# Side-chain changes in a minibinder against a GST C-terminal domain-containing protein

The target was the GST C-terminal domain-containing protein from Zhongshania marina.

Target sequence: MHYLSLQIINWAGFVERLLFFEQYSHEPYIATLRFWISILKDKQANLSQIEQRMPLGYAALNVMESHLKDRDFFAGNAYSVADIALYAYTHVAEEGEYDLSTYKHIKRWFSRIESQAAYMPIVKI

Starting minibinder: MREKALERHLALFLWRLEIIKKFVENNGDLSPEEKKRLYEIIEKMRQRSIELFEMLRPSVEKRQ

Computed backbone of the complex, before any changes:
Amino acid sequence: MHYLSLQIINWAGFVERLLFFEQYSHEPYIATLRFWISILKDKQANLSQIEQRMPLGYAALNVMESHLKDRDFFAGNAYSVADIALYAYTHVAEEGEYDLSTYKHIKRWFSRIESQAAYMPIVKI
Amino acid sequence: MREKALERHLALFLWRLEIIKKFVENNGDLSPEEKKRLYEIIEKMRQRSIELFEMLRPSVEKRQ
Repeated sequence: MHYLSLQIINWAGFVERLLFFEQYSHEPYIATLRFWISILKDKQANLSQIEQRMPLGYAALNVMESHLKDRDFFAGNAYSVADIALYAYTHVAEEGEYDLSTYKHIKRWFSRIESQAAYMPIVKI
Repeated sequence: MREKALERHLALFLWRLEIIKKFVENNGDLSPEEKKRLYEIIEKMRQRSIELFEMLRPSVEKRQ
């Protein structure tokens, strides 16, 4: 039996769960509200969907806030793909009318992400 | 144009995928097996993005 290192198995599984959280519990409620409200600018026509999804987006933000209480980054003490994945729609969540003012751990995490040498702002899109 | 809305939505997603790909390529601590696993996950994210895009498409196209 060829063992992959326990570090590889544990890290891949943990990171994969964080990426599934972003895909299934976060993005459908954060990115979609941003789309209807700020990109399409058609909030009224989509109000029922927005009202149904907004509490689930706050639930996702609450999970993130709690997770970051004891961690500098989502997969531990180092910047990883989990941070990149979650940062993308979280840092523009206010464009979907999410109020981030009380999310102090998330806001400190934004600063940590934005200070990475590999960080590229979305300005060139 | 409302058709540009879907392109603008996808721009943030594609930007994110490019950053993840560069992180994986440039990370000297990742084994070939770890890189392969991460590329598989990136492909799942791409496929999921297509599903979300299709869910949003009716909002752009419906005017009836």

All structures and binding outcomes described here were predicted by computation rather than measured.

## Along the binder's two helices

There was reason to expect that I19L/F23Y made binding neither stronger nor weaker, so the starting design remained the baseline. On the binder's first helix, Leu19 rested against target Ile84 and Met120, just as isoleucine had. Binder Tyr23 kept the phenylalanine's contacts with target Ser80 and Val81 but gave up Tyr79 and Ile84, at no evident net cost.

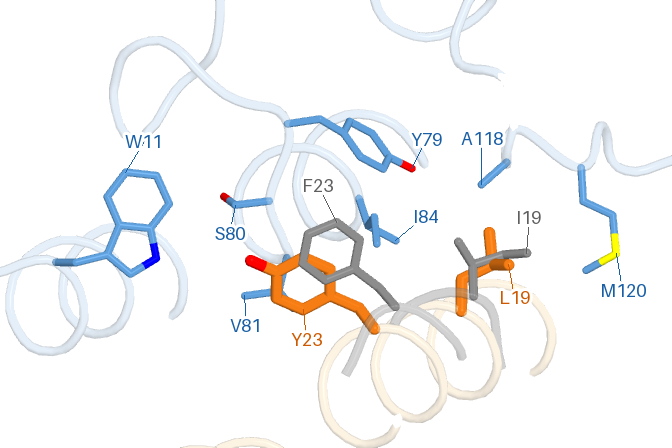
I19L/F23Y near target Tyr79, Val81, Ile84 and Met120, with old side chains in gray, new ones in orange and target residues in blue. Dashes in these pictures mark polar contacts in a single prediction; the discussion ignores those that don't recur across predictions.

Predicted engagement of the target by the R16V/I41E variant waned sharply. Binder Arg16 had formed salt bridges with target Glu22 and Glu27, while binder Ile41, on the second helix, had lain against target Glu16 and Leu19. The variant could not be placed reliably on the target. Removing a positive charge and adding a negative one near these glutamates may have been unfavorable, but this pair alone could not show which change mattered.

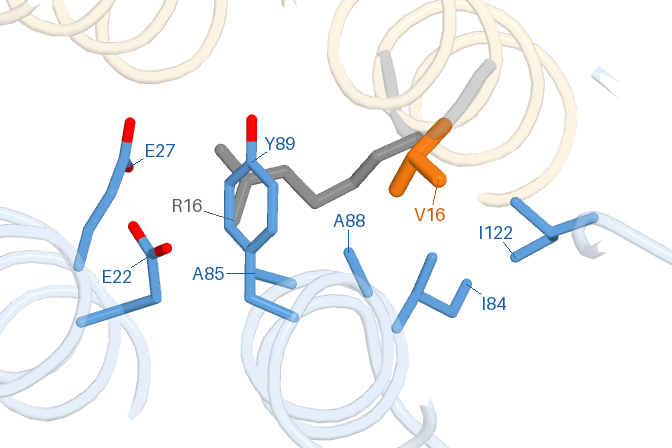
The site of R16V, with target Glu22, Glu27, Ala85 and Tyr89.

L12Y/E34D likely favored complex formation, and both changes entered the baseline. Binder Tyr12 kept the leucine's contacts with target Ala88, Tyr89 and Ile122, reached on to Val123 and Lys124, and hydrogen-bonded to the backbone of Ala88. Binder Asp34 only grazed target Trp11 and Ala12, whereas the longer glutamate had touched target Ile8. The tyrosine's ring and hydroxyl offered the more plausible explanation, although neither change was tested alone.

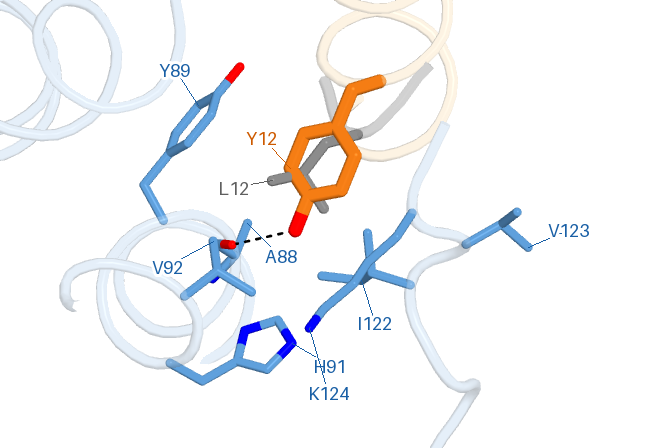
L12Y among target Ala88, Tyr89, Ile122, Val123 and Lys124.

Due to F23L/S59A, the modelled interaction was severely undermined. In the baseline, binder Phe23 had covered target Tyr79, Ser80, Val81 and Ile84, and binder Ser59 had hydrogen-bonded to target Trp36. Leucine lacks the broad ring and alanine the hydroxyl, so both ends of the interface may have suffered. No dependable bound structure emerged to check that idea.

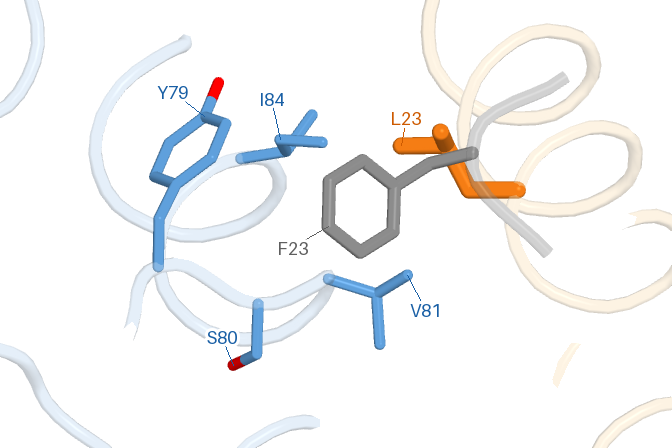
The site of F23L, with target Tyr79, Ser80, Val81 and Ile84.

There was reason to expect much weaker binding from R2V/V60L. Binder Arg2 had leaned on target Leu40 and paired with Asp42, but valine could form no salt bridge and scarcely reached Leu40. Binder Leu60 still met target Phe35, as valine had, yet neighboring Ser59 lost its hydrogen bond to target Trp36. The missing charge, a disturbance of the second helix, or both could have been responsible.

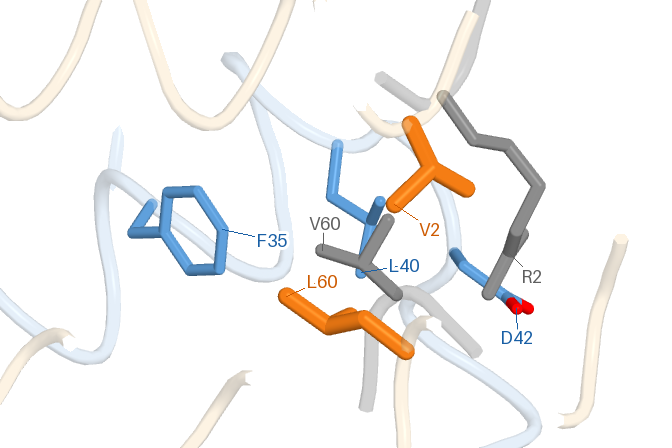
R2V/V60L beside target Phe35, Leu40 and Asp42.

Engagement by the R8P/R37F variant was predicted to wane. Binder Arg8 had touched target Ile39 and Ile125 and hydrogen-bonded to the latter's backbone. Proline made no lasting contact, and it tends to disrupt helices because it has no backbone amide hydrogen. Binder Phe37 stayed against target Ala12 and Glu16 but lacked the arginine's salt bridge to that glutamate, so either change might have contributed.

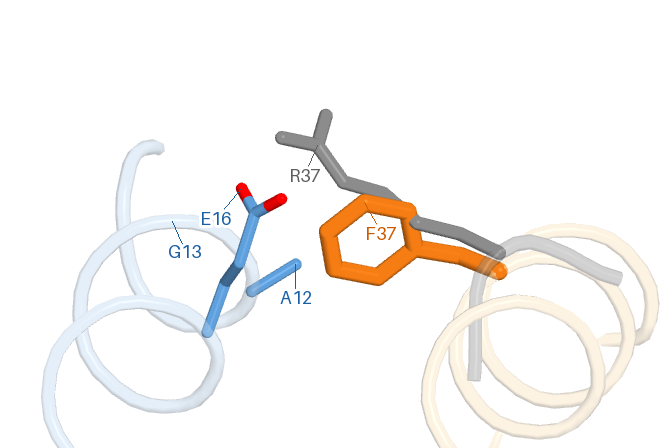
R37F beside target Ala12, Gly13 and Glu16.

Y12I/M45Y likely disfavored complex formation. Binder Ile12 still touched target Ala88 and Tyr89, but lost the tyrosine's backbone hydrogen bond and its contacts with target Ile122, Val123 and Lys124. Binder Tyr45 preserved the methionine's packing against target Leu19 and Gln23 and added hydrogen bonds to Glu22 and Gln23. New bonds on the second helix apparently did not make up for losses on the first.

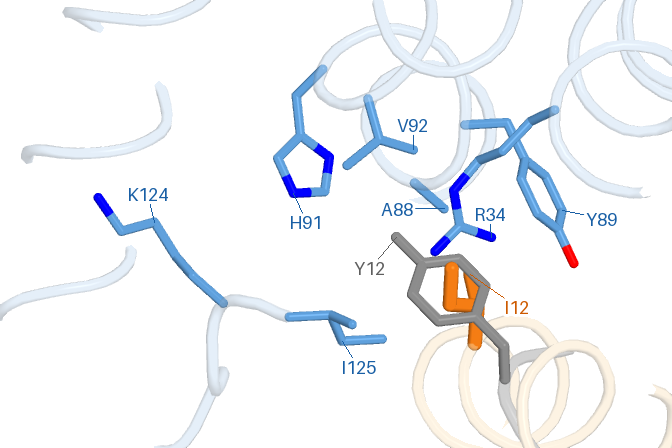
Y12I among target Ala88, Tyr89, Lys124 and Ile125.

## Around target Trp36, Ile39 and Asp42

Due to R2S/R8E, the predicted interaction was undermined. Binder Ser2 lacked the arginine's salt bridge to target Asp42 and only brushed Leu40. Binder Glu8 remained against target Ile39 but no longer touched or hydrogen-bonded to Ile125. Trading these arginines for a short side chain and an acidic one may have suited the nearby aspartate and backbone poorly.

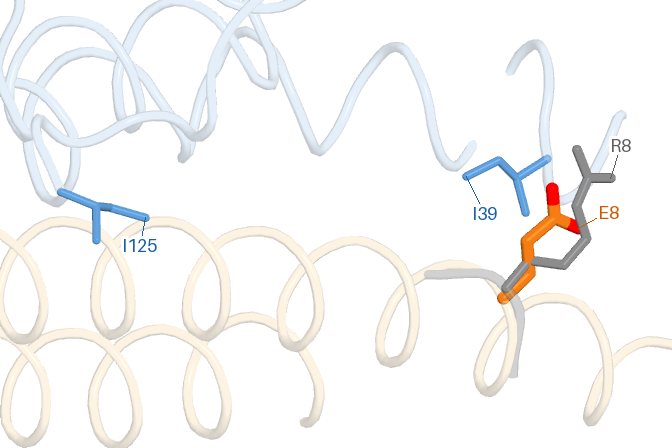
R8E with target Ile39 and Ile125.

There was reason to expect that R2K/R8N made binding far weaker. Binder Lys2 preserved both the salt bridge to target Asp42 and the contact with Leu40. Binder Asn8 still touched target Ile125 but lost the hydrogen bond to it, along with the contact with Ile39. This cast suspicion on the shorter side chain at position 8, though the contacts did not explain so large a drop.

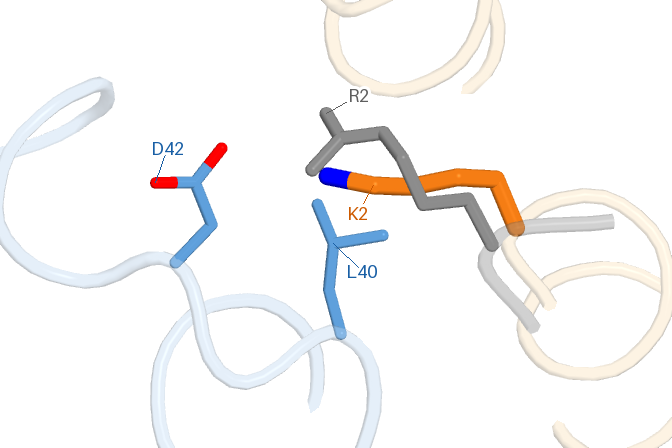
R2K beside target Leu40 and Asp42.

Modelled engagement by the S59R/R63L variant fell steeply. Binder Arg59 found no stable partner in place of the serine's hydrogen bond to target Trp36. In the binder's tail, Leu63 just skimmed target Asp42, where arginine had made no lasting contact. A small hydroxyl group may fit beside the target tryptophan in a way that a long, charged side chain cannot.

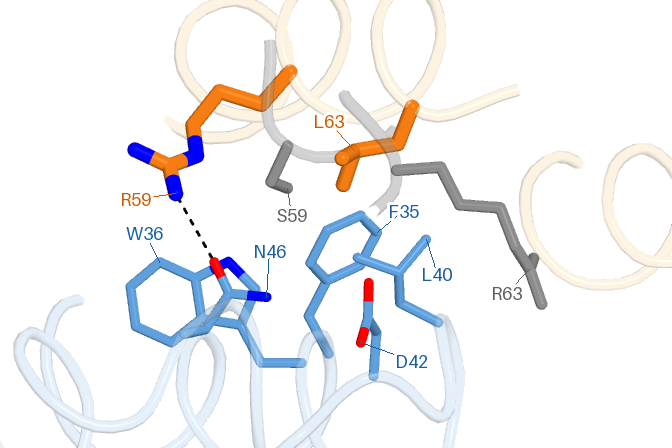
S59R/R63L near target Trp36, Asp42 and Asn46.

R8M/L56I likely disfavored complex formation by a wide margin. Binder Met8 touched target Ile125 without the arginine's hydrogen bond and no longer reached Ile39. Binder Ile56 kept the leucine's contacts with target Thr32 and Phe35 but lost Trp36. Isoleucine branches closer to the backbone than leucine, so a poorer fit may have compounded the loss at position 8.

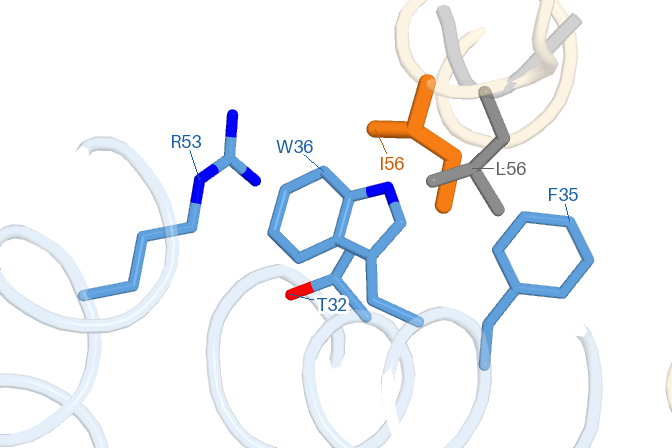
L56I among target Thr32, Phe35, Trp36 and Arg53.

Due to M45A/S59A, the computed interaction was greatly undermined. Binder Met45 had rested on target Leu19 and Gln23, and binder Ser59 had bonded to target Trp36. The variant's placement was too uncertain for its contacts to be read. It shared both S59A and its outcome with F23L/S59A, which suggested a role for the serine hydroxyl without isolating it.

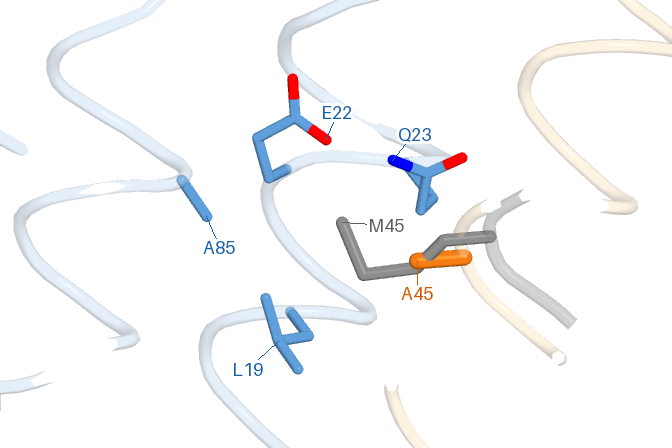
The site of M45A, with target Leu19, Glu22, Gln23 and Ala85.

## Around target Tyr89 and Glu27

There was reason to expect that H9F/F13L made binding stronger, and this variant became the baseline. Binder Phe9 kept the histidine's contact with target Phe35 and added Ala31. Binder Leu13 settled against target Tyr89, which the larger phenylalanine had hardly touched. Farther away, binder Ser59 regained a hydrogen bond to target Asn46, while binder Tyr12 let go of target Val123 and Lys124. A closer hydrophobic fit plausibly explained the gain, with the credit belonging to the pair.

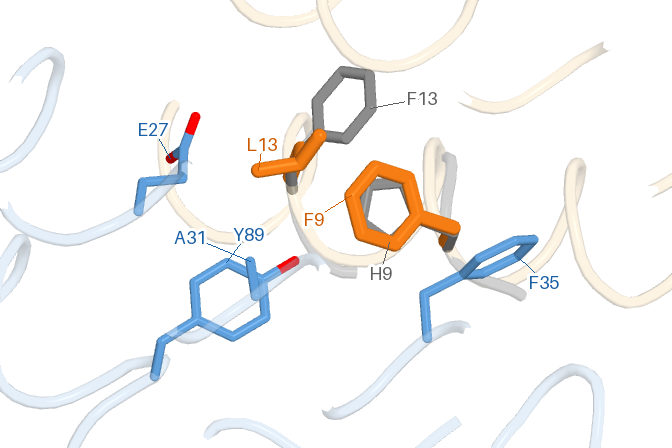
H9F/F13L beside target Glu27, Ala31, Phe35 and Tyr89.

Predicted engagement by the R16V/R37T variant persisted essentially unchanged, and the baseline was kept. Binder Val16 touched only target Ala88, giving up the salt bridges to Glu22 and Glu27 and a hydrogen bond to the backbone of Ala85. Binder Thr37 lost the arginine's contacts with target Ala12 and Glu16. The contacts did not explain this tolerance, though salt bridges often yield little once the cost of shedding water is paid. In hindsight, I41E became the likelier cause of the R16V/I41E result, although the baseline had since changed.

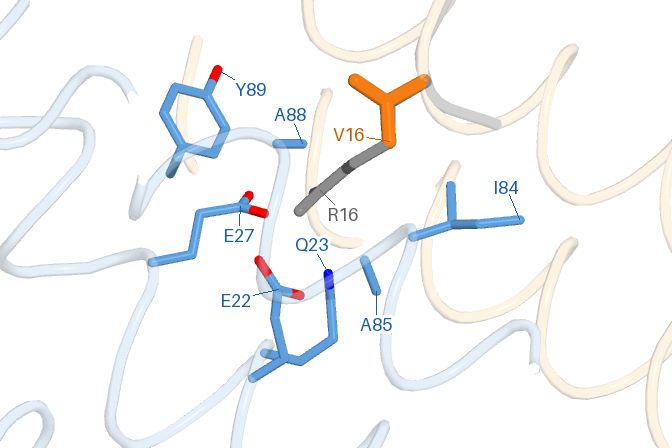
R16V among target Glu22, Glu27, Ala85, Ala88 and Tyr89.

Y12L/M55F likely disfavored complex formation. Returning binder position 12 to leucine kept contacts with target Ala88, Tyr89 and Ile122 but removed the backbone hydrogen bond and the contact with Ile125. Binder Phe55 lay against target Trp36 and Arg53, where methionine had made only glancing contacts. As with Y12I/M45Y, extra packing elsewhere seemed unable to replace the tyrosine.

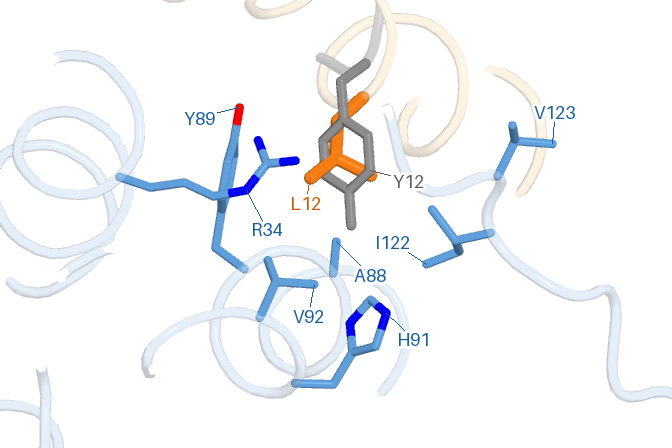
Y12L among target Ala88, Tyr89, His91, Val92 and Ile122.

Due to R16K/L52K, the interaction was predicted to weaken. Binder Lys16 kept the salt bridges to target Glu22 and Glu27 but lost Ala85 and Tyr89. Binder Lys52 turned the leucine's packing against target Glu27 into a salt bridge, while binder Ser59 lost its bonds to target Trp36 and Asn46. Since even valine had been tolerated at position 16 on this baseline, a disturbance of the second helix by Lys52 was the more plausible cause.

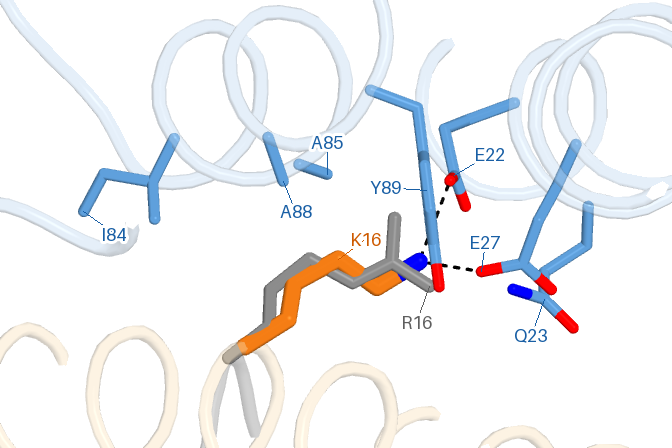
R16K near target Glu22, Glu27, Ala85 and Ala88.

## Around target Val81 and the edges of the interface

There was reason to expect that W15A/F23Y left binding about as strong as before, and it was not carried forward. Binder Trp15 had covered target Met120 and Ile122, whereas alanine scarcely reached Ile122. Binder Tyr23 retained the phenylalanine's contacts and added a hydrogen bond to the backbone of target Tyr79, and binder Lys22 now met target Met120. Either these gains offset the missing tryptophan or it had contributed little.

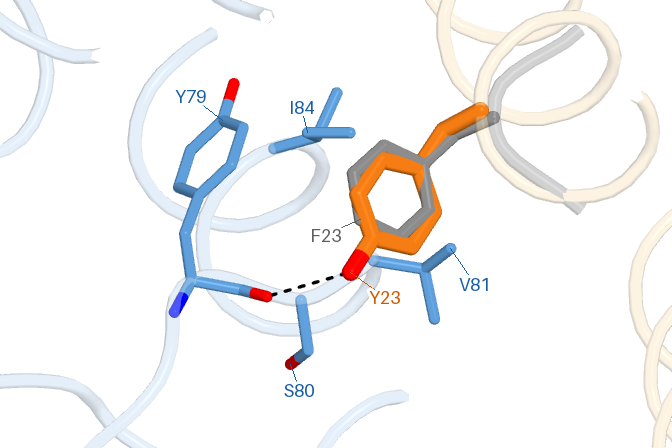
F23Y against target Tyr79, Ser80, Val81 and Ile84.

Computed engagement by the I20M/R48Q variant held about steady, leaving the baseline in place. Binder Met20 kept the isoleucine's contacts with target Val81, Ile84 and Ala85 and extended to Leu19. Binder Gln48 lay against target Gln23 and Tyr24, as arginine had, and added a hydrogen bond to Tyr24. Both sites seemed to accept a substitute that preserved their packing, without rewarding the extra contacts.

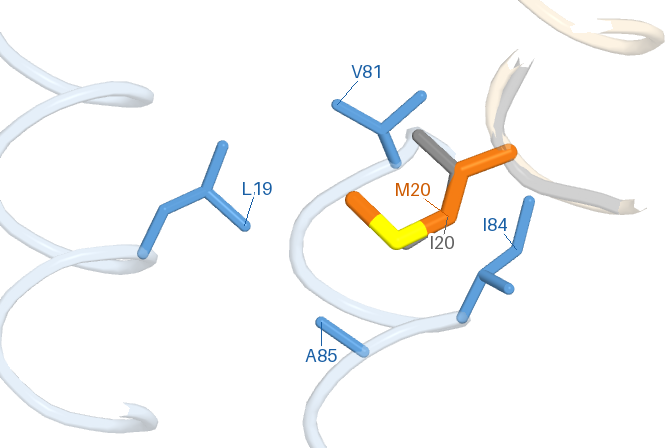
I20M among target Leu19, Val81, Ile84 and Ala85.

L30A/S59E likely disfavored complex formation. In the binder's connecting loop, Ala30 was too short to keep the leucine's contact with target Trp11. Binder Glu59 lost the serine's hydrogen bonds to target Trp36 and Asn46 and found no consistent replacement. The result agreed with the other variants at position 59, although the loop change may also have contributed.

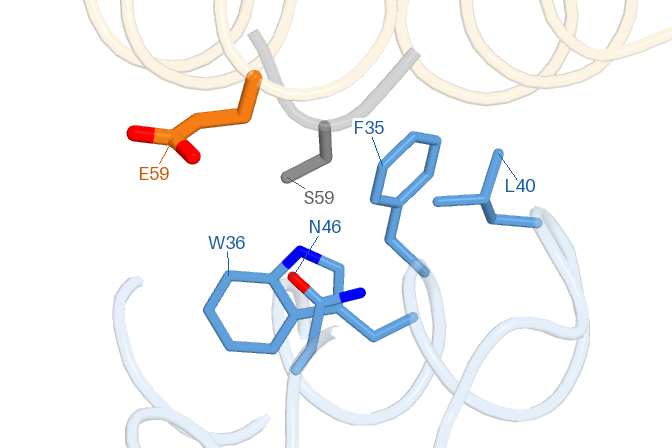
S59E near target Phe35, Trp36, Leu40 and Asn46.

## The interface as a whole

The best design combined L12Y/E34D with H9F/F13L. It was predicted to bind far better than the starting design, and its interface was modelled with confidence.

Final sequence: MREKALERFLAYLLWRLEIIKKFVENNGDLSPEDKKRLYEIIEKMRQRSIELFEMLRPSVEKRQ

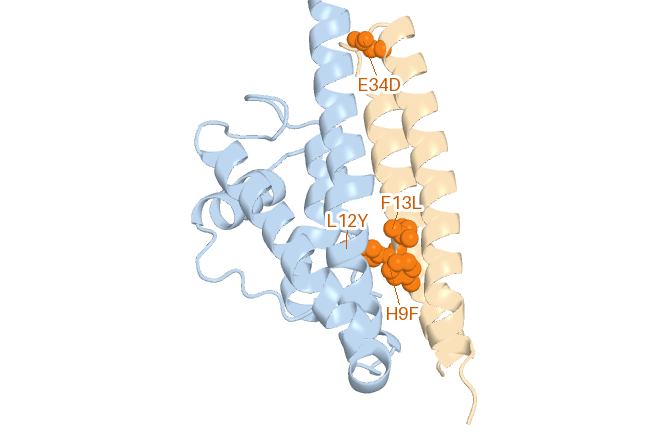
The whole final complex, with the target in pale blue, the binder in pale orange and the side chains changed by H9F/L12Y/F13L/E34D as orange spheres.

On the binder's first helix, the predictions favored a largely hydrophobic face built around Tyr12, whose ring packed against target Tyr89 and Ile122 while it hydrogen-bonded to the backbone of Ala88. They also favored binder Phe9 and Leu13 together, facing target Ala31, Phe35 and Tyr89. An aromatic ring at binder position 23 and nonpolar side chains at 19 and 20 suited the surface around target Val81 and Ile84.

On the second helix, the predictions favored keeping binder Ser59 beside target Trp36 and Asn46, with binder Leu56 packed nearby. Every variant that replaced binder Ser59, Arg2 or Arg8 fared worse, though always with a second change present, and Arg8 had no steady contact in the final model. Binder positions 15, 16, 37 and 48 were more forgiving in the pairs that matched the baseline.

The predictions argued against giving up the hydroxyl groups at binder positions 12 and 59 and, more tentatively, against proline within the first helix or charges in place of binder Ile41 and Leu52. They favored preserving the fit at these sites over simply adding contacts elsewhere.